Nanobody substitutions against a DUF922 domain-containing protein

The target is a DUF922 domain-containing protein from Sphingomonadales.

Target sequence: MSLTLIALAAAAATHSVRIDHGGKPVEATYSARAEFRARTIGAKTPNRTDMQRCQWTATILVDRALSHGPALSRTVSSDKQFSGSEHGACTPGRQSGERNLARHEGEIRDHLIAVAQADRAPLLAELDAVRNLASN

Starting nanobody, numbered sequentially: QVQLAETGGGLVQPGGARTLSCAASESSGIRIYMGWYRQAPGKPRELVAEIYNSGSTYYGDSLKGRFTISRDNAANTVNLQMNNLAPEDTALYYCNARVYRGGQTNEYWGQGTQVTVSS

Computed backbone of the complex, before any changes:
Amino acid sequence: MSLTLIALAAAAATHSVRIDHGGKPVEATYSARAEFRARTIGAKTPNRTDMQRCQWTATILVDRALSHGPALSRTVSSDKQFSGSEHGACTPGRQSGERNLARHEGEIRDHLIAVAQADRAPLLAELDAVRNLASN
Amino acid sequence: QVQLAETGGGLVQPGGARTLSCAASESSGIRIYMGWYRQAPGKPRELVAEIYNSGSTYYGDSLKGRFTISRDNAANTVNLQMNNLAPEDTALYYCNARVYRGGQTNEYWGQGTQVTVSS
């Protein structure tokens, strides 16, 4: 089993929201990246190379980065997955995974929007906590 | 590592205009914002303008209305249009960027370009 990380193109896989939290507004940028795992299954025979398949899974991870405020970004979602099976043994590289992820671009963008919506309350709580510490 | 290069500084007459430009080296990261700060002799560094990932902008309190920040994503540059310049705008202008890459957010600074407004 091999693990290959594939970053989605930033411009195609980001979603930003503006958070008014007193003073200077904060912009949160949500970005998707894929953790790609692949496994070759099936018999390897000298006469029948068509007996193998490449089974793959791509886990979509969503990171949040803030325009200002807390310095570290966070992974805020890791529960979205795509999977598939292709003919032949898995090859090194990421071309087939990237092609299949490109077919899901709309679903990934919808997922980013949904994650951002679900993250609003936790993010506001984090910003409130930092503000309260700074005012003491 | 991102490198930022400012251009466009120099001597300007009061009431004049000038455009500063900042080019960023190629980066695999996500630009959270790019922007401009300035520092006049004997004064603290202050925010001039920022442009965020979404394209929205934010300006320093005393500068709104005379300065406009814009970006060209194809050229990987950010520009600051400065109008109606006055002697108090004399400062060293720094390009700045916040970039997310590999699970980390980092800030980068240019070396600065001098703008001098003289009577």

Every structure and effect here is predicted, and none comes from a binding measurement.

1. In the starting binder, CDR2's Asn53 hydrogen-bonds to target Ser16 and Glu27 and touches Thr29, while CDR3's Arg98 bonds to the target's Ser67 backbone. Would dropping N53S/R98Q from the panel mean missing a better binder? No, predicted binding declines sharply, and the starting design remains the incumbent. No reliable complex emerges, perhaps because the shorter side chains cannot reach their partners.

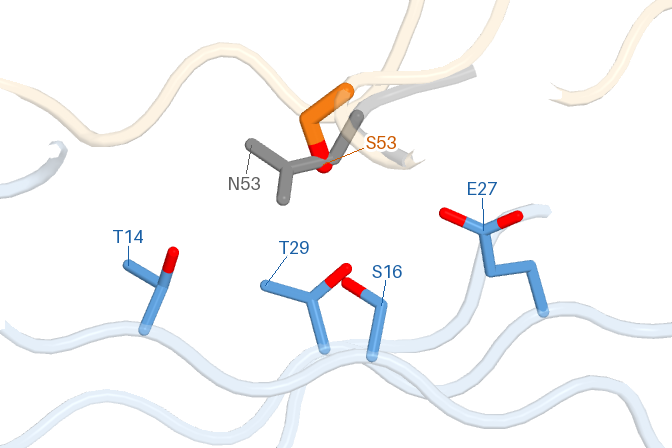
N53S on the starting pose near target Thr14, Ser16, Glu27 and Thr29, with the old side chain gray, the new one orange and target residues blue. Each close-up shows one of several predicted models, with close polar atoms joined by dashes; only those that persist from model to model count as bonds in the text.

2. Binder Ile32, in CDR1, rests on target Thr29, Ala65 and Ser67, and Tyr52, in CDR2, on Glu27 and Ser67. Would I32L/Y52F make the binder better? Probably, yes: predicted binding improves, and this mutant becomes the incumbent. Leu32 keeps the same partners, and Phe52 adds target Pro25 and His68, though binder Ser56 loses its bond to target Glu27. Shedding the hydroxyl may let the ring settle more snugly, but either substitution could be responsible.

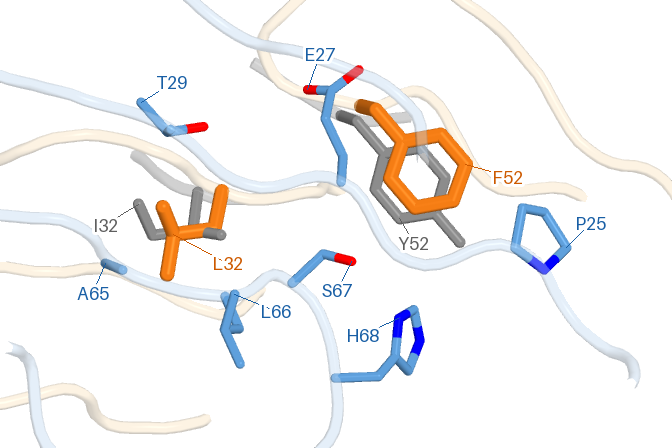
I32L/Y52F beside target Pro25, Glu27, Thr29, Ala65, Ser67 and His68.

3. Binder Tyr58, in CDR2, lies against target Lys24 and Pro25, while Thr105, in CDR3, grazes Ala65 and Ala71. True or false: with Y58N/T105V, the binder falls short of the incumbent. False; it is predicted to bind better, and both substitutions carry forward. Asn58 only brushes the target, and binder Glu50 loses its salt bridge to target Lys24. However, Val105 packs against target Ala71, binder residues 103 and 105 pair backbones with target Ser73 and Ala71, and binder Arg98 gains a bond to target His68. Closer seating of CDR3 on this loop plausibly outweighs the losses.

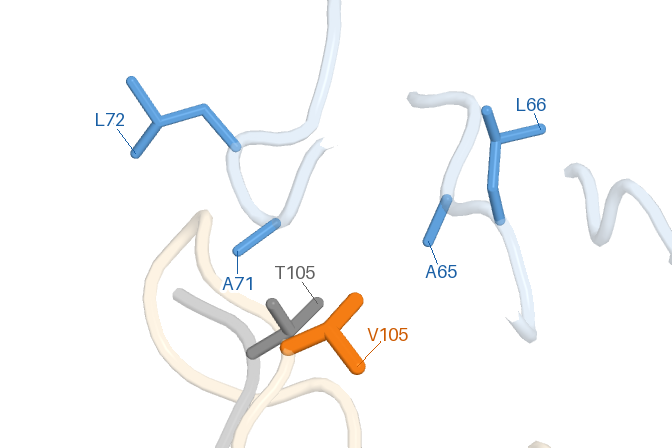
T105V beside target Ala65, Leu66, Ala71 and Leu72.

4. Binder Arg31, in CDR1, has no lasting target contact, and Gln104, in CDR3, leans on target Ala71 and Leu72. Is there any binding penalty from R31I/Q104R? None is predicted, and no bonus either, so the incumbent stays. Ile31 also finds no steady partner, and Arg104 retains only target Leu72. Neither original side chain seems essential.

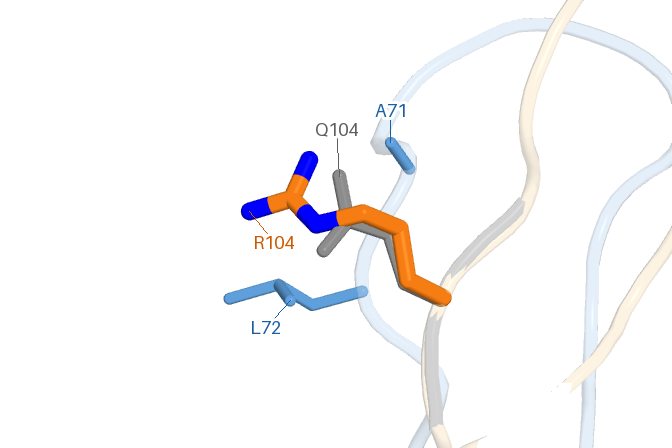
Q104R beside target Ala71 and Leu72.

5. Binder Tyr33, in CDR1, touches target His68, and Gln104 touches Ala71 and Leu72. What's the binding verdict on Y33M/Q104R? Indifferent: no real change is predicted, and the incumbent holds. Met33 shifts to target Ser67, Arg104 again keeps Leu72, and binder Glu50 picks up a bond to target His68. A long nonpolar side chain can apparently stand in for the ring at 33.

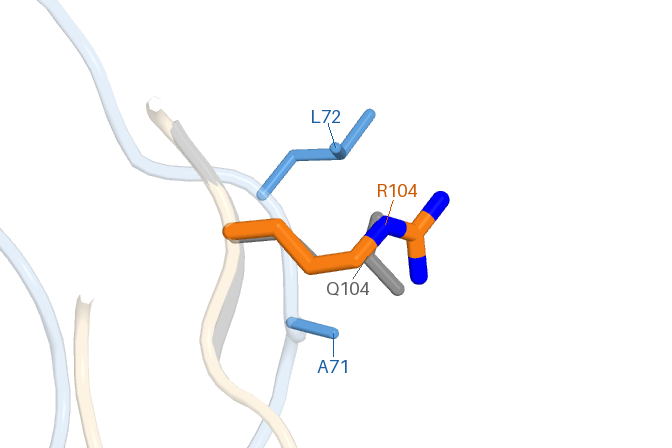
Q104R next to target Ala71 and Leu72.

6. Binder Asn53 bonds to target Ser16 and Glu27, while Tyr100, in CDR3, packs against target Ala65 and Ser73 and hydrogen-bonds to the latter. Would skipping N53Q/Y100F mean missing a better binder? No, predicted binding is about the same, so neither substitution is adopted. Gln53 keeps both bonds and adds one to target Thr14. Phe100 loses its hydrogen bond but covers target Asp63, Ala65 and Ser73. The ring may matter more than its hydroxyl, unless Gln53 masks a loss.

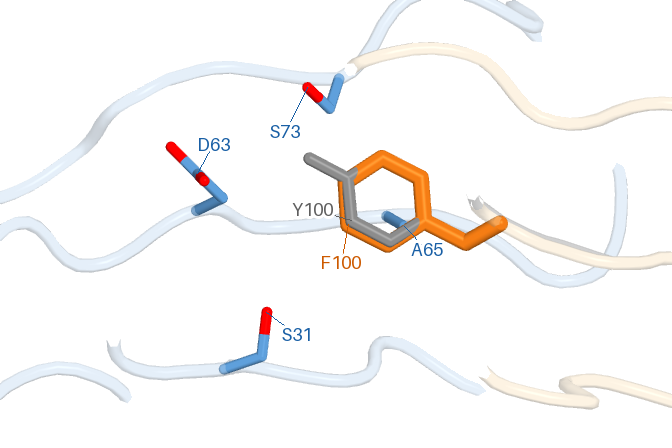
Y100F among target Ser31, Asp63, Ala65 and Ser73.

7. Binder Ser54, in CDR2, bonds to target Glu27 through both backbone and side chain, and Arg98 bonds to Ser67 and His68. Would S54Y/R98H improve the binder? Probably not; it looks far worse in the prediction and is set aside. No dependable binding arrangement is found. Tyrosine may crowd the target strand where serine fits, and histidine lacks arginine's reach.

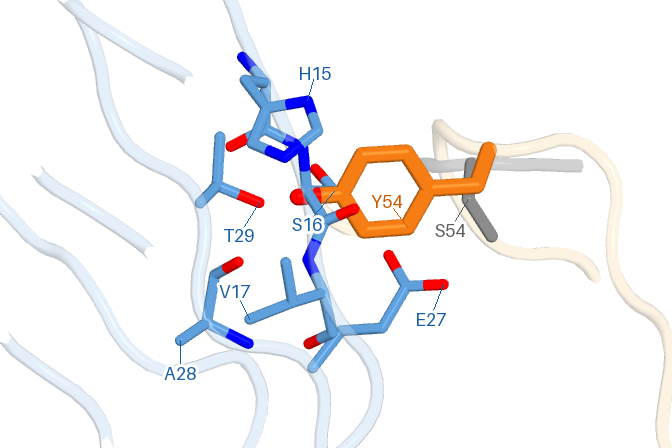
S54Y on the incumbent's pose near target Ser16, Glu27 and Thr29.

8. Binder Tyr33 contacts target His68, and Gly103, in CDR3, pairs its backbone with target Ser73. True or false: Y33T/G103K binds less well than the incumbent. True, by a wide predicted margin, so it goes no further. Its placement on the target is uncertain. Glycine may permit a close backbone approach that lysine hinders, although the shorter Thr33 could also contribute.

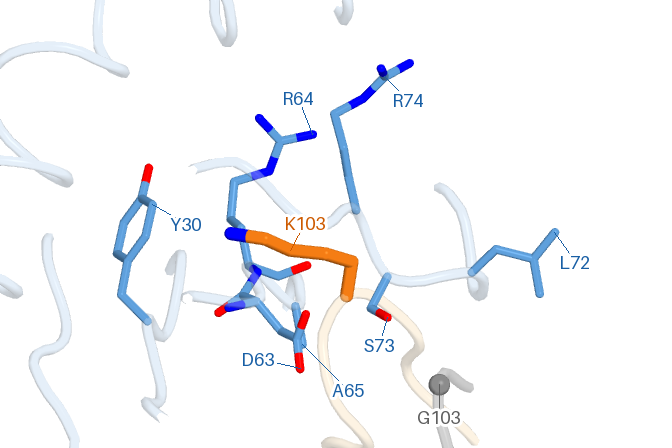
G103K on the incumbent's pose near target Arg64, Leu72, Ser73 and Arg74.

9. Binder Leu32 sits on target Thr29, Ala65 and Ser67, and its neighbor Tyr33 on His68. Does L32Y/Y33K carry a binding penalty? Yes, a heavy one is predicted, and the incumbent stands. No convincing complex forms in the model. Tyrosine may overfill a space that suits leucine or isoleucine, while Lys33 brings a charge that the tolerated methionine lacks.

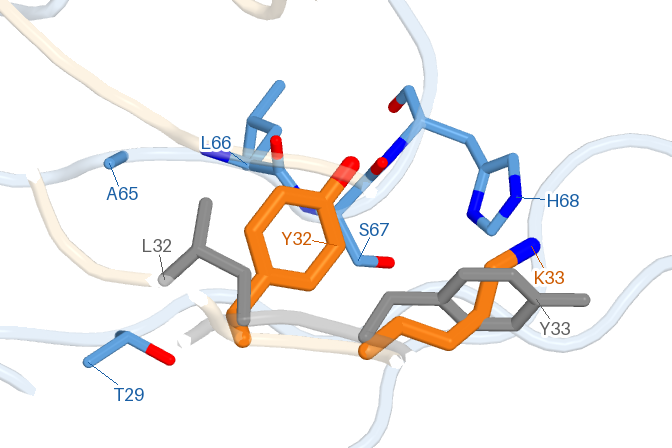
L32Y/Y33K on the incumbent's pose near target Thr29, Ala65, Ser67 and His68.

10. Binder Arg98 holds target Ser67 and His68, and Tyr100 covers Ala65 and Ser73. What's the verdict on R98Q/Y100D? Unfavorable: much weaker predicted binding leaves the incumbent in place. The mutant has no trustworthy docked position. Asp100 removes the ring and would put a negative charge near target Asp63, and Gln98 may fall short of its partners.

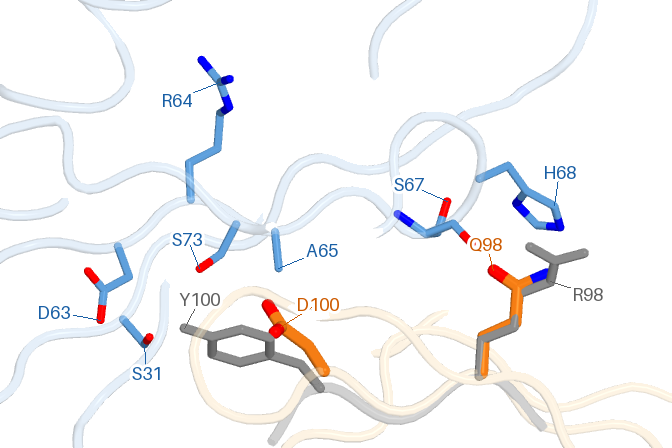
R98Q/Y100D on the incumbent's pose near target Asp63, Ala65, Ser67, His68 and Ser73.

11. Binder Asn53 bonds to target Ser16, and both it and Ser54 bond to Glu27. Would leaving out N53V/S54H mean missing a better binder? No, predicted binding drops steeply, so the incumbent remains. Val53 keeps only its backbone bond to target Glu27, His54 trades Glu27 for Ser16, and binder Arg98 loses its bond to target His68. The new bonds apparently cannot replace serine's double hold on the glutamate, though losing the amide at 53 may also count.

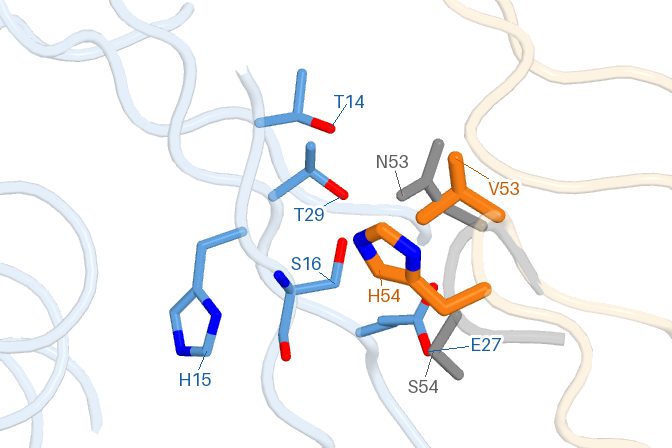
N53V/S54H beside target Thr14, Ser16, Glu27 and Thr29.

12. Binder Tyr33 meets target His68, and Ser54 bonds twice to target Glu27. Would Y33N/S54F make a better binder? Probably not; the prediction is far worse, and the mutant is discarded. No credible complex appears. Phe54 is bulky and has no hydroxyl to offer the glutamate, while Asn33 may be too small and polar to pack well.

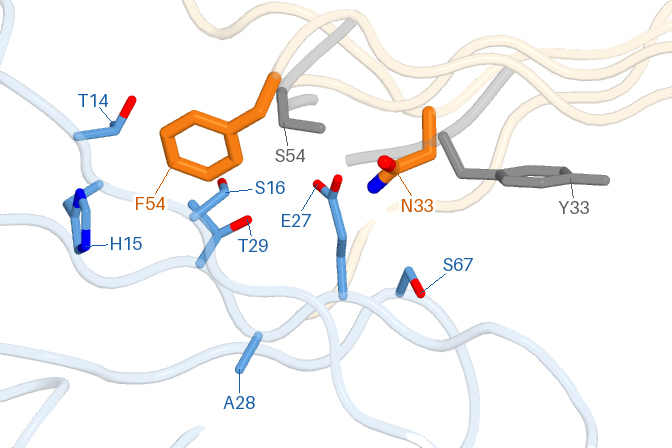
Y33N/S54F on the incumbent's pose near target Ser16, Glu27, Thr29 and Ser67.

13. Binder Tyr100 contacts target Ala65 and Ser73, and Val105 packs and pairs backbones with target Ala71. True or false: Y100H/V105F no longer matches the incumbent. True; it is predicted to bind much less well and is not kept. His100 still bonds to target Ser73, but Phe105 touches Ala71 without the backbone bond. Binder Arg98 also loses target His68, and binder Leu32 loses target Ser67. The larger residue at 105 may pry CDR3 away, though histidine's share is unknown.

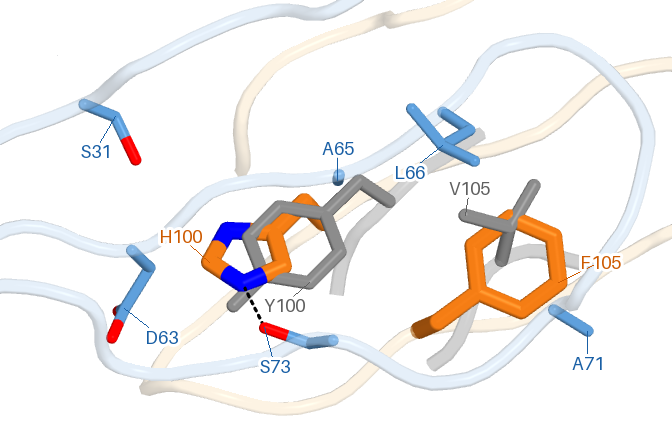
Y100H/V105F among target Asp63, Ala65, Ala71 and Ser73.

14. Binder Ile30, in CDR1, rests on target Thr14, and Phe52 spans Pro25, Glu27 and Ser67. Is there a binding penalty from I30D/F52L? Yes, a large predicted one, so the incumbent is unchanged. The model cannot place this mutant with confidence. Aspartate puts a charge in a packing position, and leucine probably covers less surface than a flat ring.

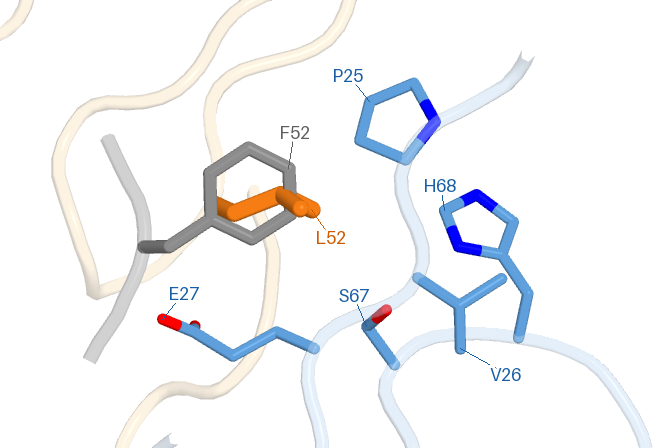
F52L near target Pro25, Glu27, Ser67 and His68.

15. Binder Phe52 packs across target Pro25, Glu27 and Ser67, and Gly103 bonds to Ser73. What's the binding verdict on F52L/G103T? Unfavorable: predicted binding is far weaker, and the incumbent stays. No well-defined complex results. Branched threonine may disturb the backbone pairing, adding to any cost of losing the ring at 52.

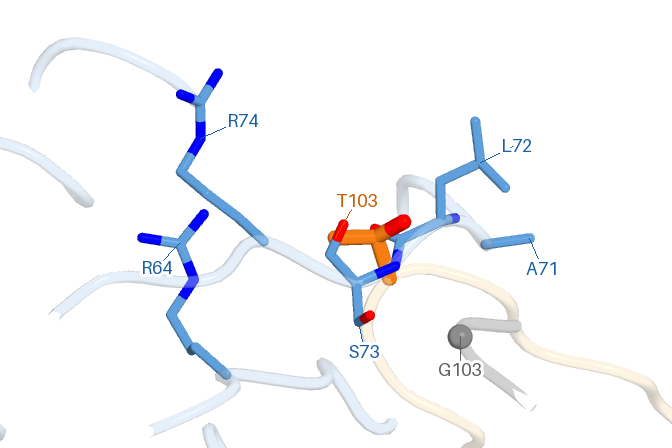
G103T on the incumbent's pose near target Ala71, Leu72, Ser73 and Arg74.

The best design overall is mutant 3, which carries I32L/Y52F/Y58N/T105V. It is predicted to bind far better than the starting nanobody, with a confidently modelled interface.

Final sequence: QVQLAETGGGLVQPGGARTLSCAASESSGIRLYMGWYRQAPGKPRELVAEIFNSGSTNYGDSLKGRFTISRDNAANTVNLQMNNLAPEDTALYYCNARVYRGGQVNEYWGQGTQVTVSS

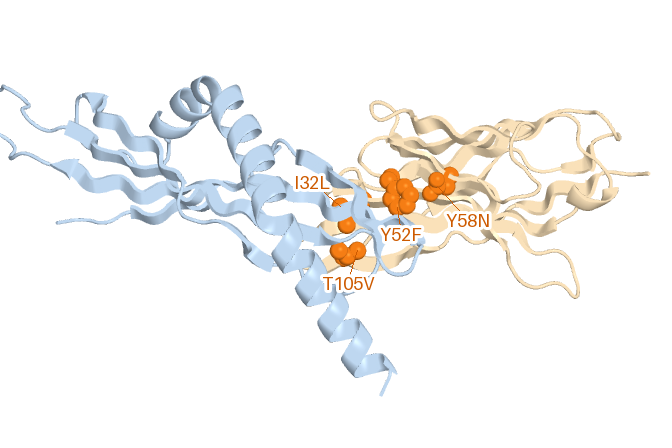
The whole final complex, with the target pale blue, the binder pale orange and side chains that differ from the start as orange spheres.

What does this target want from a binder? Along its strands, the predictions favor aliphatic binder residues at 30, against target Thr14, and at 32, against Thr29 and Ala65. They favor phenylalanine at 52 over target Pro25 and Glu27, an amide at 53 for Ser16, and a small serine at 54 for Glu27.

Along the target loop from Ser67 to Ser73, they favor binder Arg98 bonding to Ser67 and His68, tyrosine or phenylalanine at 100, and Gly103 and a compact Val105 for backbone pairing. Binder positions 31 and 104 appear more permissive, and 33 accepts methionine as well as tyrosine.

The predictions argue against rings at binder positions 32, 54 and 105, any side chain at 103, aspartate at 30 or 100, shorter residues at 52 or 98, and small polar or charged residues at 33. Because every substitution comes paired with another, these preferences for individual positions remain inferences.